# Reading a Nanobody Interface, Mutation by Mutation

The target is the putative group v salivary lipocalin from *Rhipicephalus*; the sequence may be one domain of it.

Target sequence: MFHKRVQSHGLILLFAISLYVGSRGSNLETNHISDATQSNAQMSDISGNSVSLQGSNFDGTLDLREVLNTSEDYWVYYQTYSNKYEMYINETNMTIFTTCIRHHKLELTEDEYNFTLYESLNGIKAEENCTGKFINFTLTAGTNKPPKAMQVYPGSEKRPEYMATLEYTDPDSHNCNVYSISYLVTDLANDTGTCEMHIKDSYVHRGPTNSCLTYYNTNCKGKKYQPYIPECNNTDQRDRNSL

Starting nanobody, numbered sequentially along the chain: QVQLVESGGGPVEAGGSLRLSCAASGRTLRLRALAWFRQAPGKEREFLSVLFVIDGSTSIADSVKGRFTMSRDPAKITVYLQMNGLKPEDTAVYYCAAIISYPGQRYAGLESFSDWGQGTQVTVSS

Modelled complex:
Amino acid sequence: MFHKRVQSHGLILLFAISLYVGSRGSNLETNHISDATQSNAQMSDISGNSVSLQGSNFDGTLDLREVLNTSEDYWVYYQTYSNKYEMYINETNMTIFTTCIRHHKLELTEDEYNFTLYESLNGIKAEENCTGKFINFTLTAGTNKPPKAMQVYPGSEKRPEYMATLEYTDPDSHNCNVYSISYLVTDLANDTGTCEMHIKDSYVHRGPTNSCLTYYNTNCKGKKYQPYIPECNNTDQRDRNSL
Amino acid sequence: QVQLVESGGGPVEAGGSLRLSCAASGRTLRLRALAWFRQAPGKEREFLSVLFVIDGSTSIADSVKGRFTMSRDPAKITVYLQMNGLKPEDTAVYYCAAIISYPGQRYAGLESFSDWGQGTQVTVSS
Repeated sequence: MFHKRVQSHGLILLFAISLYVGSRGSNLETNHISDATQSNAQMSDISGNSVSLQGSNFDGTLDLREVLNTSEDYWVYYQTYSNKYEMYINETNMTIFTTCIRHHKLELTEDEYNFTLYESLNGIKAEENCTGKFINFTLTAGTNKPPKAMQVYPGSEKRPEYMATLEYTDPDSHNCNVYSISYLVTDLANDTGTCEMHIKDSYVHRGPTNSCLTYYNTNCKGKKYQPYIPECNNTDQRDRNSL
Repeated sequence: QVQLVESGGGPVEAGGSLRLSCAASGRTLRLRALAWFRQAPGKEREFLSVLFVIDGSTSIADSVKGRFTMSRDPAKITVYLQMNGLKPEDTAVYYCAAIISYPGQRYAGLESFSDWGQGTQVTVSS
């Protein structure tokens, strides 16, 4: 089932931003020293950096192809759904943690994004080639807007597994990005994903940018699970098979 | 999405042995467990064994423990059911089934098996 985004008319997602130079006993995820508000743009300051309310994040012109047009891998840094799977079959319990999830570009065209998904399952490497097919929402205004969403087809599957919709990108750098995720091949019990934060490989050791984290914390429901762990920087994971 | 193809069924004499195979193909990234079930005419489907893909560990139903074993080809997504000491009561269609995981889900009980093969007939004569 395709989860319809309200975002095409509800791009009223407001970032509360304030500029603070000093720290005042703050915890980046939860602490909020808020006394900076803008009329009609209620914003919370987490780190003191300002976030522009103008530009592609707020005017409906997000372009997923622009974000994906890089040779850098993207790491899944945060997600709102558990990266733990539990199975209990015939009185046997099996637990799997999925970590070190990254996307590696193979090819980007006007219509498609071909990539390899890499992940670790309890330390065991797995990979799969995927095709993202961009979704063009032609509005009644009659203009083609750049796509902000894609349906993802694993391997040679004829049905998409999920839809990824770009919700936020760092201006210019695209170092940090937030996607909403809807699984398309699920019954009601499998409607679990809402957000993923993706960070470029060259930037990931610094964690999310302030504005990206503010967007994630404000707009994404659920806990902050972190499949990106220190072990992801180890040679076998990052030195992936060349060819 | 995952295709499961059973083979190795057929007629066998009581006391004999048979080895069933199940080859998984197609989209296997989310494959987490493979299991054998059987269904005799007029009976409910019966769980026999499960193999957990991540570590190859197995669990066998008490009703067939000691006679049946489950294993896999370490190089492929192929699992086997070795059946020894076969009895006429073992006559059934044998099915391979899979658990496909999606993020944030818990899989408990036999209802978790979402993908099934076509089955292979085992007929044990007395």

The structures and binding outcomes described here are all computed, and none should be taken as a laboratory measurement.

## 1. G to S at position 104, R to F at position 106

This variant scores about level with the starting design, its parent, so the parent stays. Both positions are in CDR3. G104 shares a backbone-to-backbone hydrogen bond with target S82; S104 instead rests against target Y81. R106 forms a salt bridge with target E86, while F106 can only lie against that residue. F carries no charge, so the salt bridge has to go, but the level result suggests that its loss is affordable or offset.

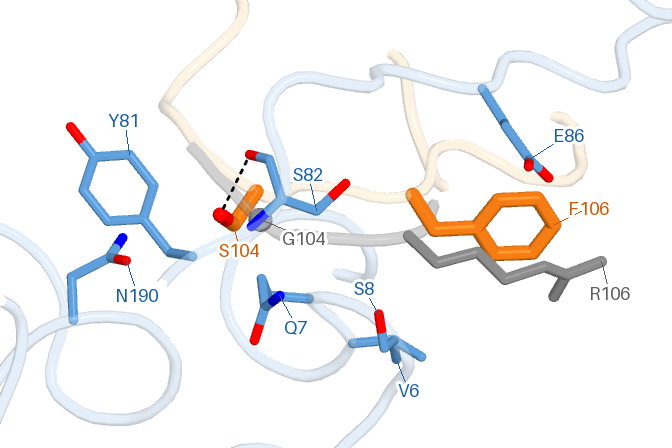
G to S at position 104 and R to F at position 106, with the old side chains gray, the new ones orange and target residues, including Y81, S82 and E86, blue. The close-ups each come from a single predicted structure, whose polar contacts are dashed; the text goes by what most predictions agree on, which may be fewer bonds.

## 2. R to I at position 27, L to Q at position 29

The modelled interface neither improves nor deteriorates appreciably, and the parent is kept. These are CDR1 positions beside an acidic patch of the target. R27 has salt bridges to E128 and E161, a backbone hydrogen bond to E157, and packing against E128, P154 and E157; I27 keeps only the packing on P154 and E157. L29 lies against E128, and Q29 adds a hydrogen bond to it. Elsewhere, the binder's R30 gains a salt bridge with E128 and R32 gains one with E119. These new charge pairs may compensate for those lost at position 27.

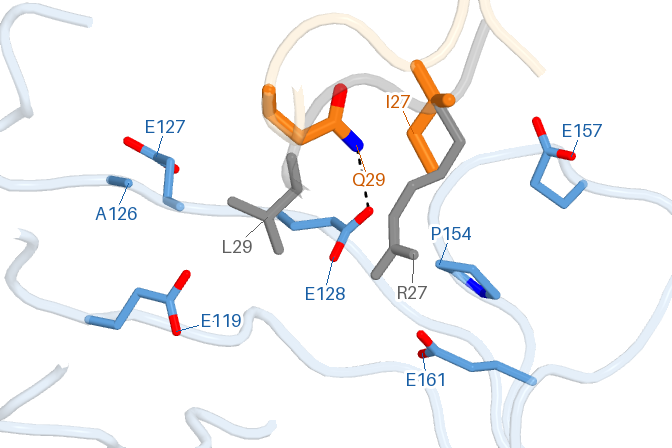
R to I at position 27 and L to Q at position 29, near target residues E128, P154, E157 and E161.

## 3. D to N at position 55, R to K at position 106

As a predicted binder, this variant is on a par with the parent, which remains in place. In CDR2, D55 makes only slight contact with target M94, whereas N55 settles against it. In CDR3, K106 keeps the salt bridge that R106 makes with target E86. K and R are both positively charged, which probably explains why that contact survives.

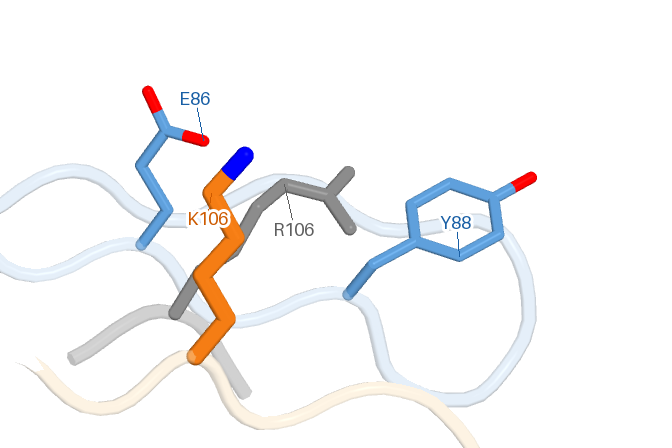
R to K at position 106, with target residues E86 and Y88.

## 4. S to R at position 59, Q to M at position 105

This variant is a far poorer predicted binder, and neither mutation is carried forward. S59, in CDR2, hydrogen-bonds to target N90, including its backbone, and to T92. R59 keeps a hydrogen bond to T92 and packs there, but loses N90. In CDR3, Q105 has only slight contacts, while M105 lies against target L188. The binding pose also moves, costing R30 its salt bridge with E161 and I54 its packing on M94. R is much bulkier than S, which may disturb this site, but the pair cannot be separated.

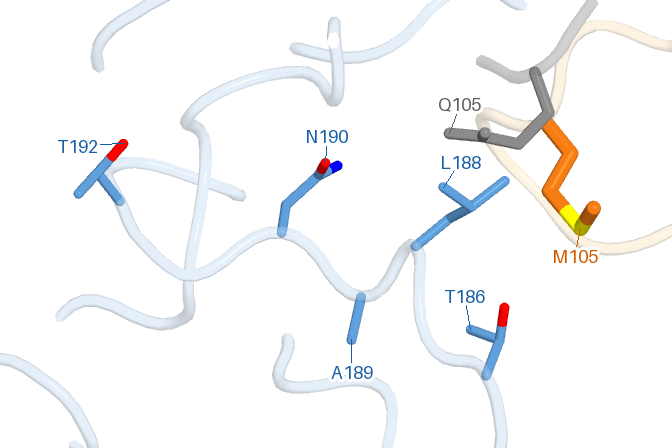
Q to M at position 105, with target residues T186, L188, A189, N190 and T192.

## 5. V to L at position 50, P to M at position 103

The variant scores below the parent, so both mutations are dropped. L50, in CDR2, still sits against target I89, as V50 does. M103, in CDR3, keeps the contacts of P103 with Y81 and Y183 and adds T194. The losses are elsewhere: R30 gives up its salt bridge with E161, F52 its packing on I89, and S59 its hydrogen bond to the backbone of N90. The contacts at the mutated positions do not explain the decline.

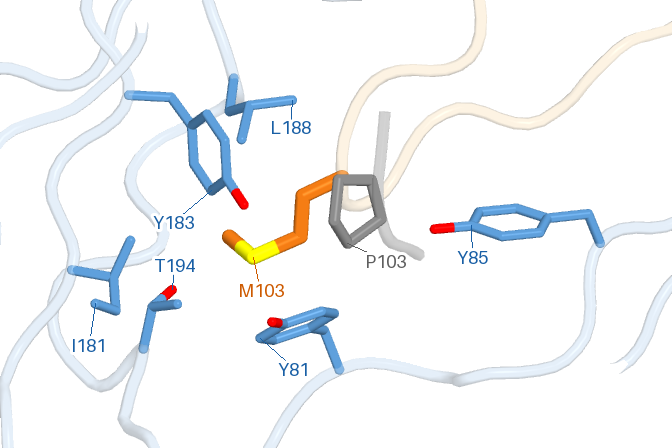
P to M at position 103, with target residues including Y81, Y183, L188 and T194.

## 6. S to K at position 101, Q to E at position 105

The modelled interface improves, and this variant becomes the parent, carrying both mutations forward. Both positions are in CDR3. K101 lies against target Y85, just as S101 does, and E105 touches the target only lightly, as Q105 does. The pose moves, however, and R32, I99 and Y107 all come to rest on Y85. In exchange, I99 leaves M87 and I89, and R106 loses its salt bridge with E86. Fuller packing around the large aromatic ring of Y85 may contribute to the gain, though the two mutations are not tested apart.

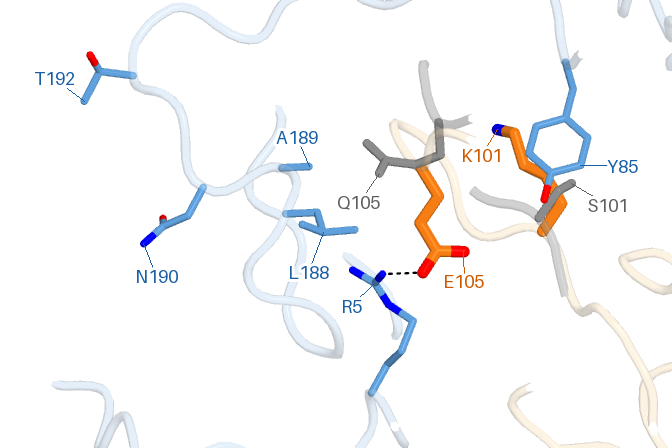
S to K at position 101 and Q to E at position 105, with target residues including Y85, L188 and N190.

## 7. V to F at position 50, Y to N at position 102

No clear change is predicted, and the parent holds its place. F50, in CDR2, extends the packing of V50 on target I89 to N90 and T92. In CDR3, Y102 rests against V185, but N102 has no steady contact. In the altered pose, R106 gains packing on S82 and a backbone-to-backbone hydrogen bond with E86, while F52 loses I89 and S59 loses its bond to the backbone of N90. The larger aromatic surface at position 50 may offset what position 102 gives up.

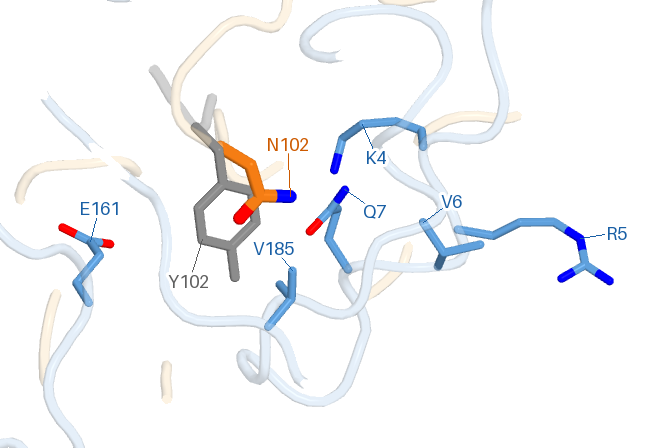
Y to N at position 102, with target residues including V6, E161 and V185.

## 8. R to E at position 27, A to R at position 33

This variant scores far below the parent and is set aside. In the parent's CDR1, R27 has salt bridges to target E128 and E161 and packs on P154 and E157, while A33 lightly touches M87. The model finds no trustworthy placement for the variant, so its new contacts cannot be read. E27 would bring negative charge to an already negative patch, a likely source of repulsion. A33R may also contribute.

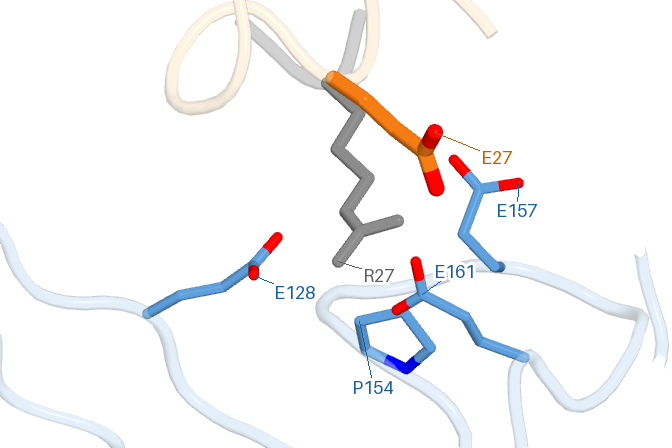
R to E at position 27, laid onto the earlier design's pose, with target residues E128, P154, E157 and E161.

## 9. F to Y at position 52, D to E at position 55

The variant and its parent are nearly tied, and the parent stays. In CDR2, Y52 keeps the packing of F52 on target M87, I89, T92 and M94, and its side chain adds hydrogen bonds to the backbone of I89 and T92. E55 packs on M94 and hydrogen-bonds to N122, where D55 has only light contact with M94. Yet the pose moves: I54 loses M94 and I124, and S59 loses the backbone of N90. The new polar contacts may simply be balanced by these losses.

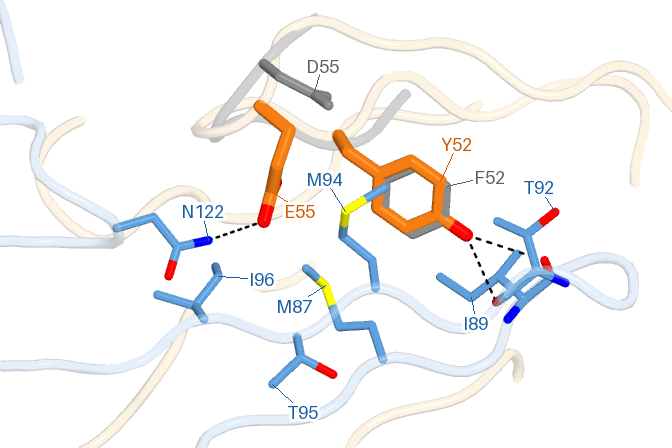
F to Y at position 52 and D to E at position 55, with target residues including I89, T92, M94 and N122.

## 10. I to V at position 54, S to T at position 59

The predicted outcome is again much the same as the parent's, which is retained. In CDR2, I54 packs on target M94, I96, L121, I124 and L243; the shorter V54 keeps the first three. T59 retains a hydrogen bond to N90 and packs there, but loses the bonds of S59 to the N90 backbone and to T92. In a slightly different pose, Y102 gains contact with E161. Both replacements are close in size and character to the originals, which may be why they are tolerated.

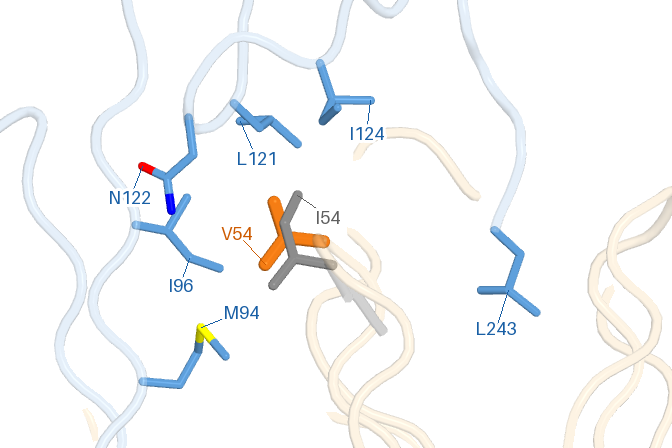
I to V at position 54, with target residues M94, I96, L121, N122, I124 and L243.

## 11. P to I at position 103, F to Y at position 113

The modelled interface deteriorates badly, and neither CDR3 mutation is kept. P103 packs on target Y183, while I103 moves to Y162. F113 rests on I89, but Y113 hardly reaches it. The pose changes too: R32 and I99 lose Y85, although R30 and R32 gain salt bridges with E128 and E119. Y is more polar than F and may suit greasy I89 less well, but the contribution of each mutation remains unknown.

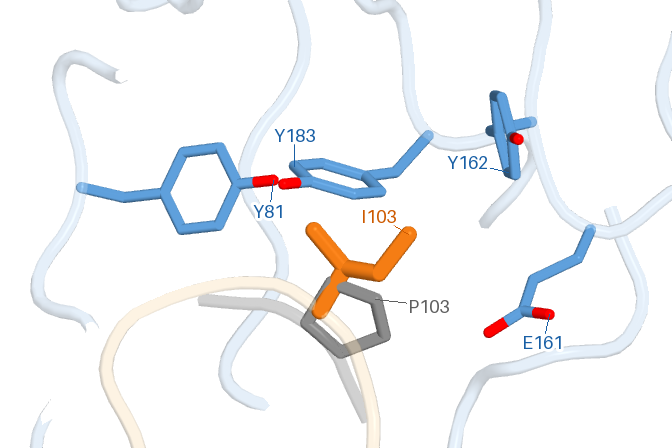
P to I at position 103, with target residues Y81, E161, Y162 and Y183.

## 12. P to K at position 103, S to F at position 112

This variant is a better predicted binder, and with both mutations it becomes the parent. In CDR3, P103 only packs on target Y183. K103 packs on Y162, I181 and Y183, hydrogen-bonds to Y81, forms a salt bridge with E196, and makes a backbone hydrogen bond to E161. S112 has light contact with Y85, while F112 lies against V6. As the pose adjusts, R30 exchanges its salt bridge with E161 for one with E128. Opposite charges at K103 and E196, and hydrophobic contact at V6, may both help; their shares are not isolated.

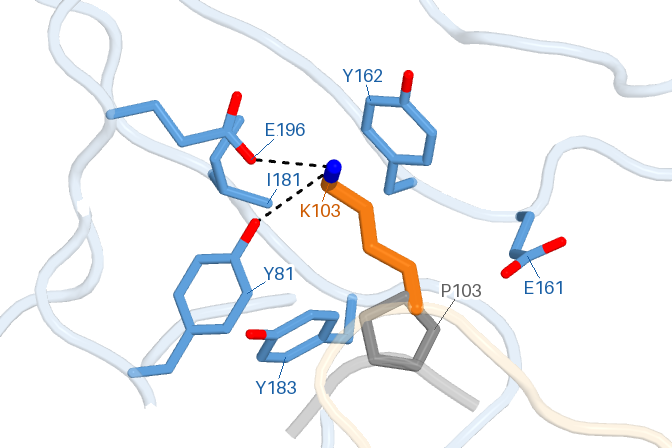
P to K at position 103, with target residues Y81, E161, Y162, I181, Y183 and E196.

## 13. R to L at position 106, Y to W at position 107

Prediction places this variant level with the parent, so nothing changes. Both positions are in CDR3. L106 keeps everything R106 has: packing on target S82 and a backbone-to-backbone hydrogen bond with E86. W107 packs on E86, where Y107 makes only slight contact. Since the bond at position 106 uses the backbone, it plausibly does not depend on the arginine side chain.

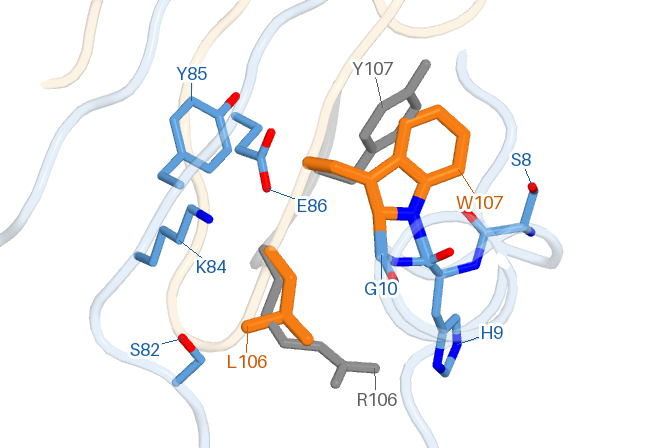
R to L at position 106 and Y to W at position 107, with target residues including S82, Y85 and E86.

## 14. G to Y at position 104, R to K at position 106

This variant scores far below the parent and is rejected. In CDR3, G104 lightly touches target Y81, Y183 and L188, while Y104 only grazes Y85. K106 loses the packing on S82 and the backbone bond with E86. The pose moves, costing Q1 its backbone hydrogen bond to E157 and I54 its packing on M94 and I124. Y is far larger than G, so crowding at position 104 is a plausible cause. R106K was harmless in an earlier pairing, but that was in a different parent.

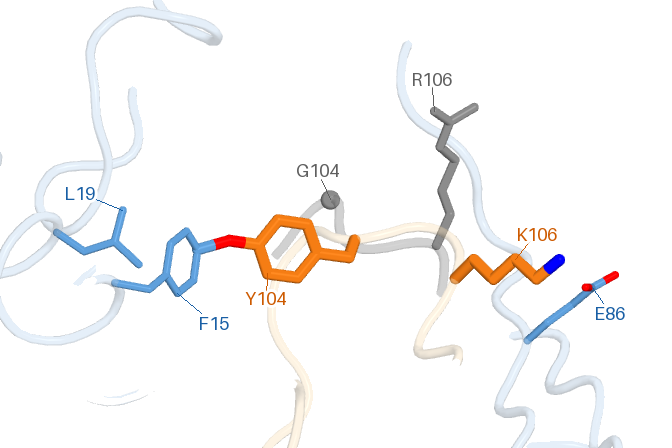
R to K at position 106 and G to Y at position 104, the old binder laid onto the new pose, with target residues F15, L19 and E86.

## The overall best design

The best design is the twelfth variant, which carries S101K, P103K, Q105E and S112F, all in CDR3. It is predicted to be a far better binder than the starting design.

Best design sequence: QVQLVESGGGPVEAGGSLRLSCAASGRTLRLRALAWFRQAPGKEREFLSVLFVIDGSTSIADSVKGRFTMSRDPAKITVYLQMNGLKPEDTAVYYCAAIIKYKGERYAGLEFFSDWGQGTQVTVSS

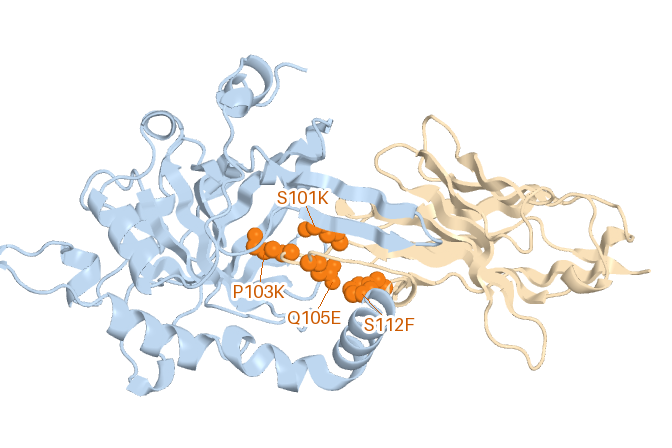
The whole final complex, with the target pale blue, the binder pale orange and the side chains that differ from the start as orange spheres.

## What this target wants from a binder

The predictions favor a hydrophobic CDR2 core: V50, F52 and I54 against target residues such as I89, M94, I96 and L121. Close substitutes at 52 and 54 are tolerated; at 50, F is tolerated in one pair, while L appears in a poorer one. A small hydroxyl side chain, S or T, suits position 59 beside N90, whereas R there belongs to a pair that fails badly.

In CDR1, positive charge at positions 27 and 30 suits the target's acidic E128 and E161. Neutral I27 is tolerated, but E27 is best avoided, with the caution that it was tried only alongside A33R.

In CDR3, the favored set is K101, K103, E105 and F112. Position 103 has the clearest contacts, with K reaching both tyrosines and E196; M and I there occur only in poorer pairs. F113 is worth keeping against I89. Position 106 accepts several side chains, while position 104 seems to want a small one. Because every variant changes two positions, these remain modelled tendencies rather than proven rules.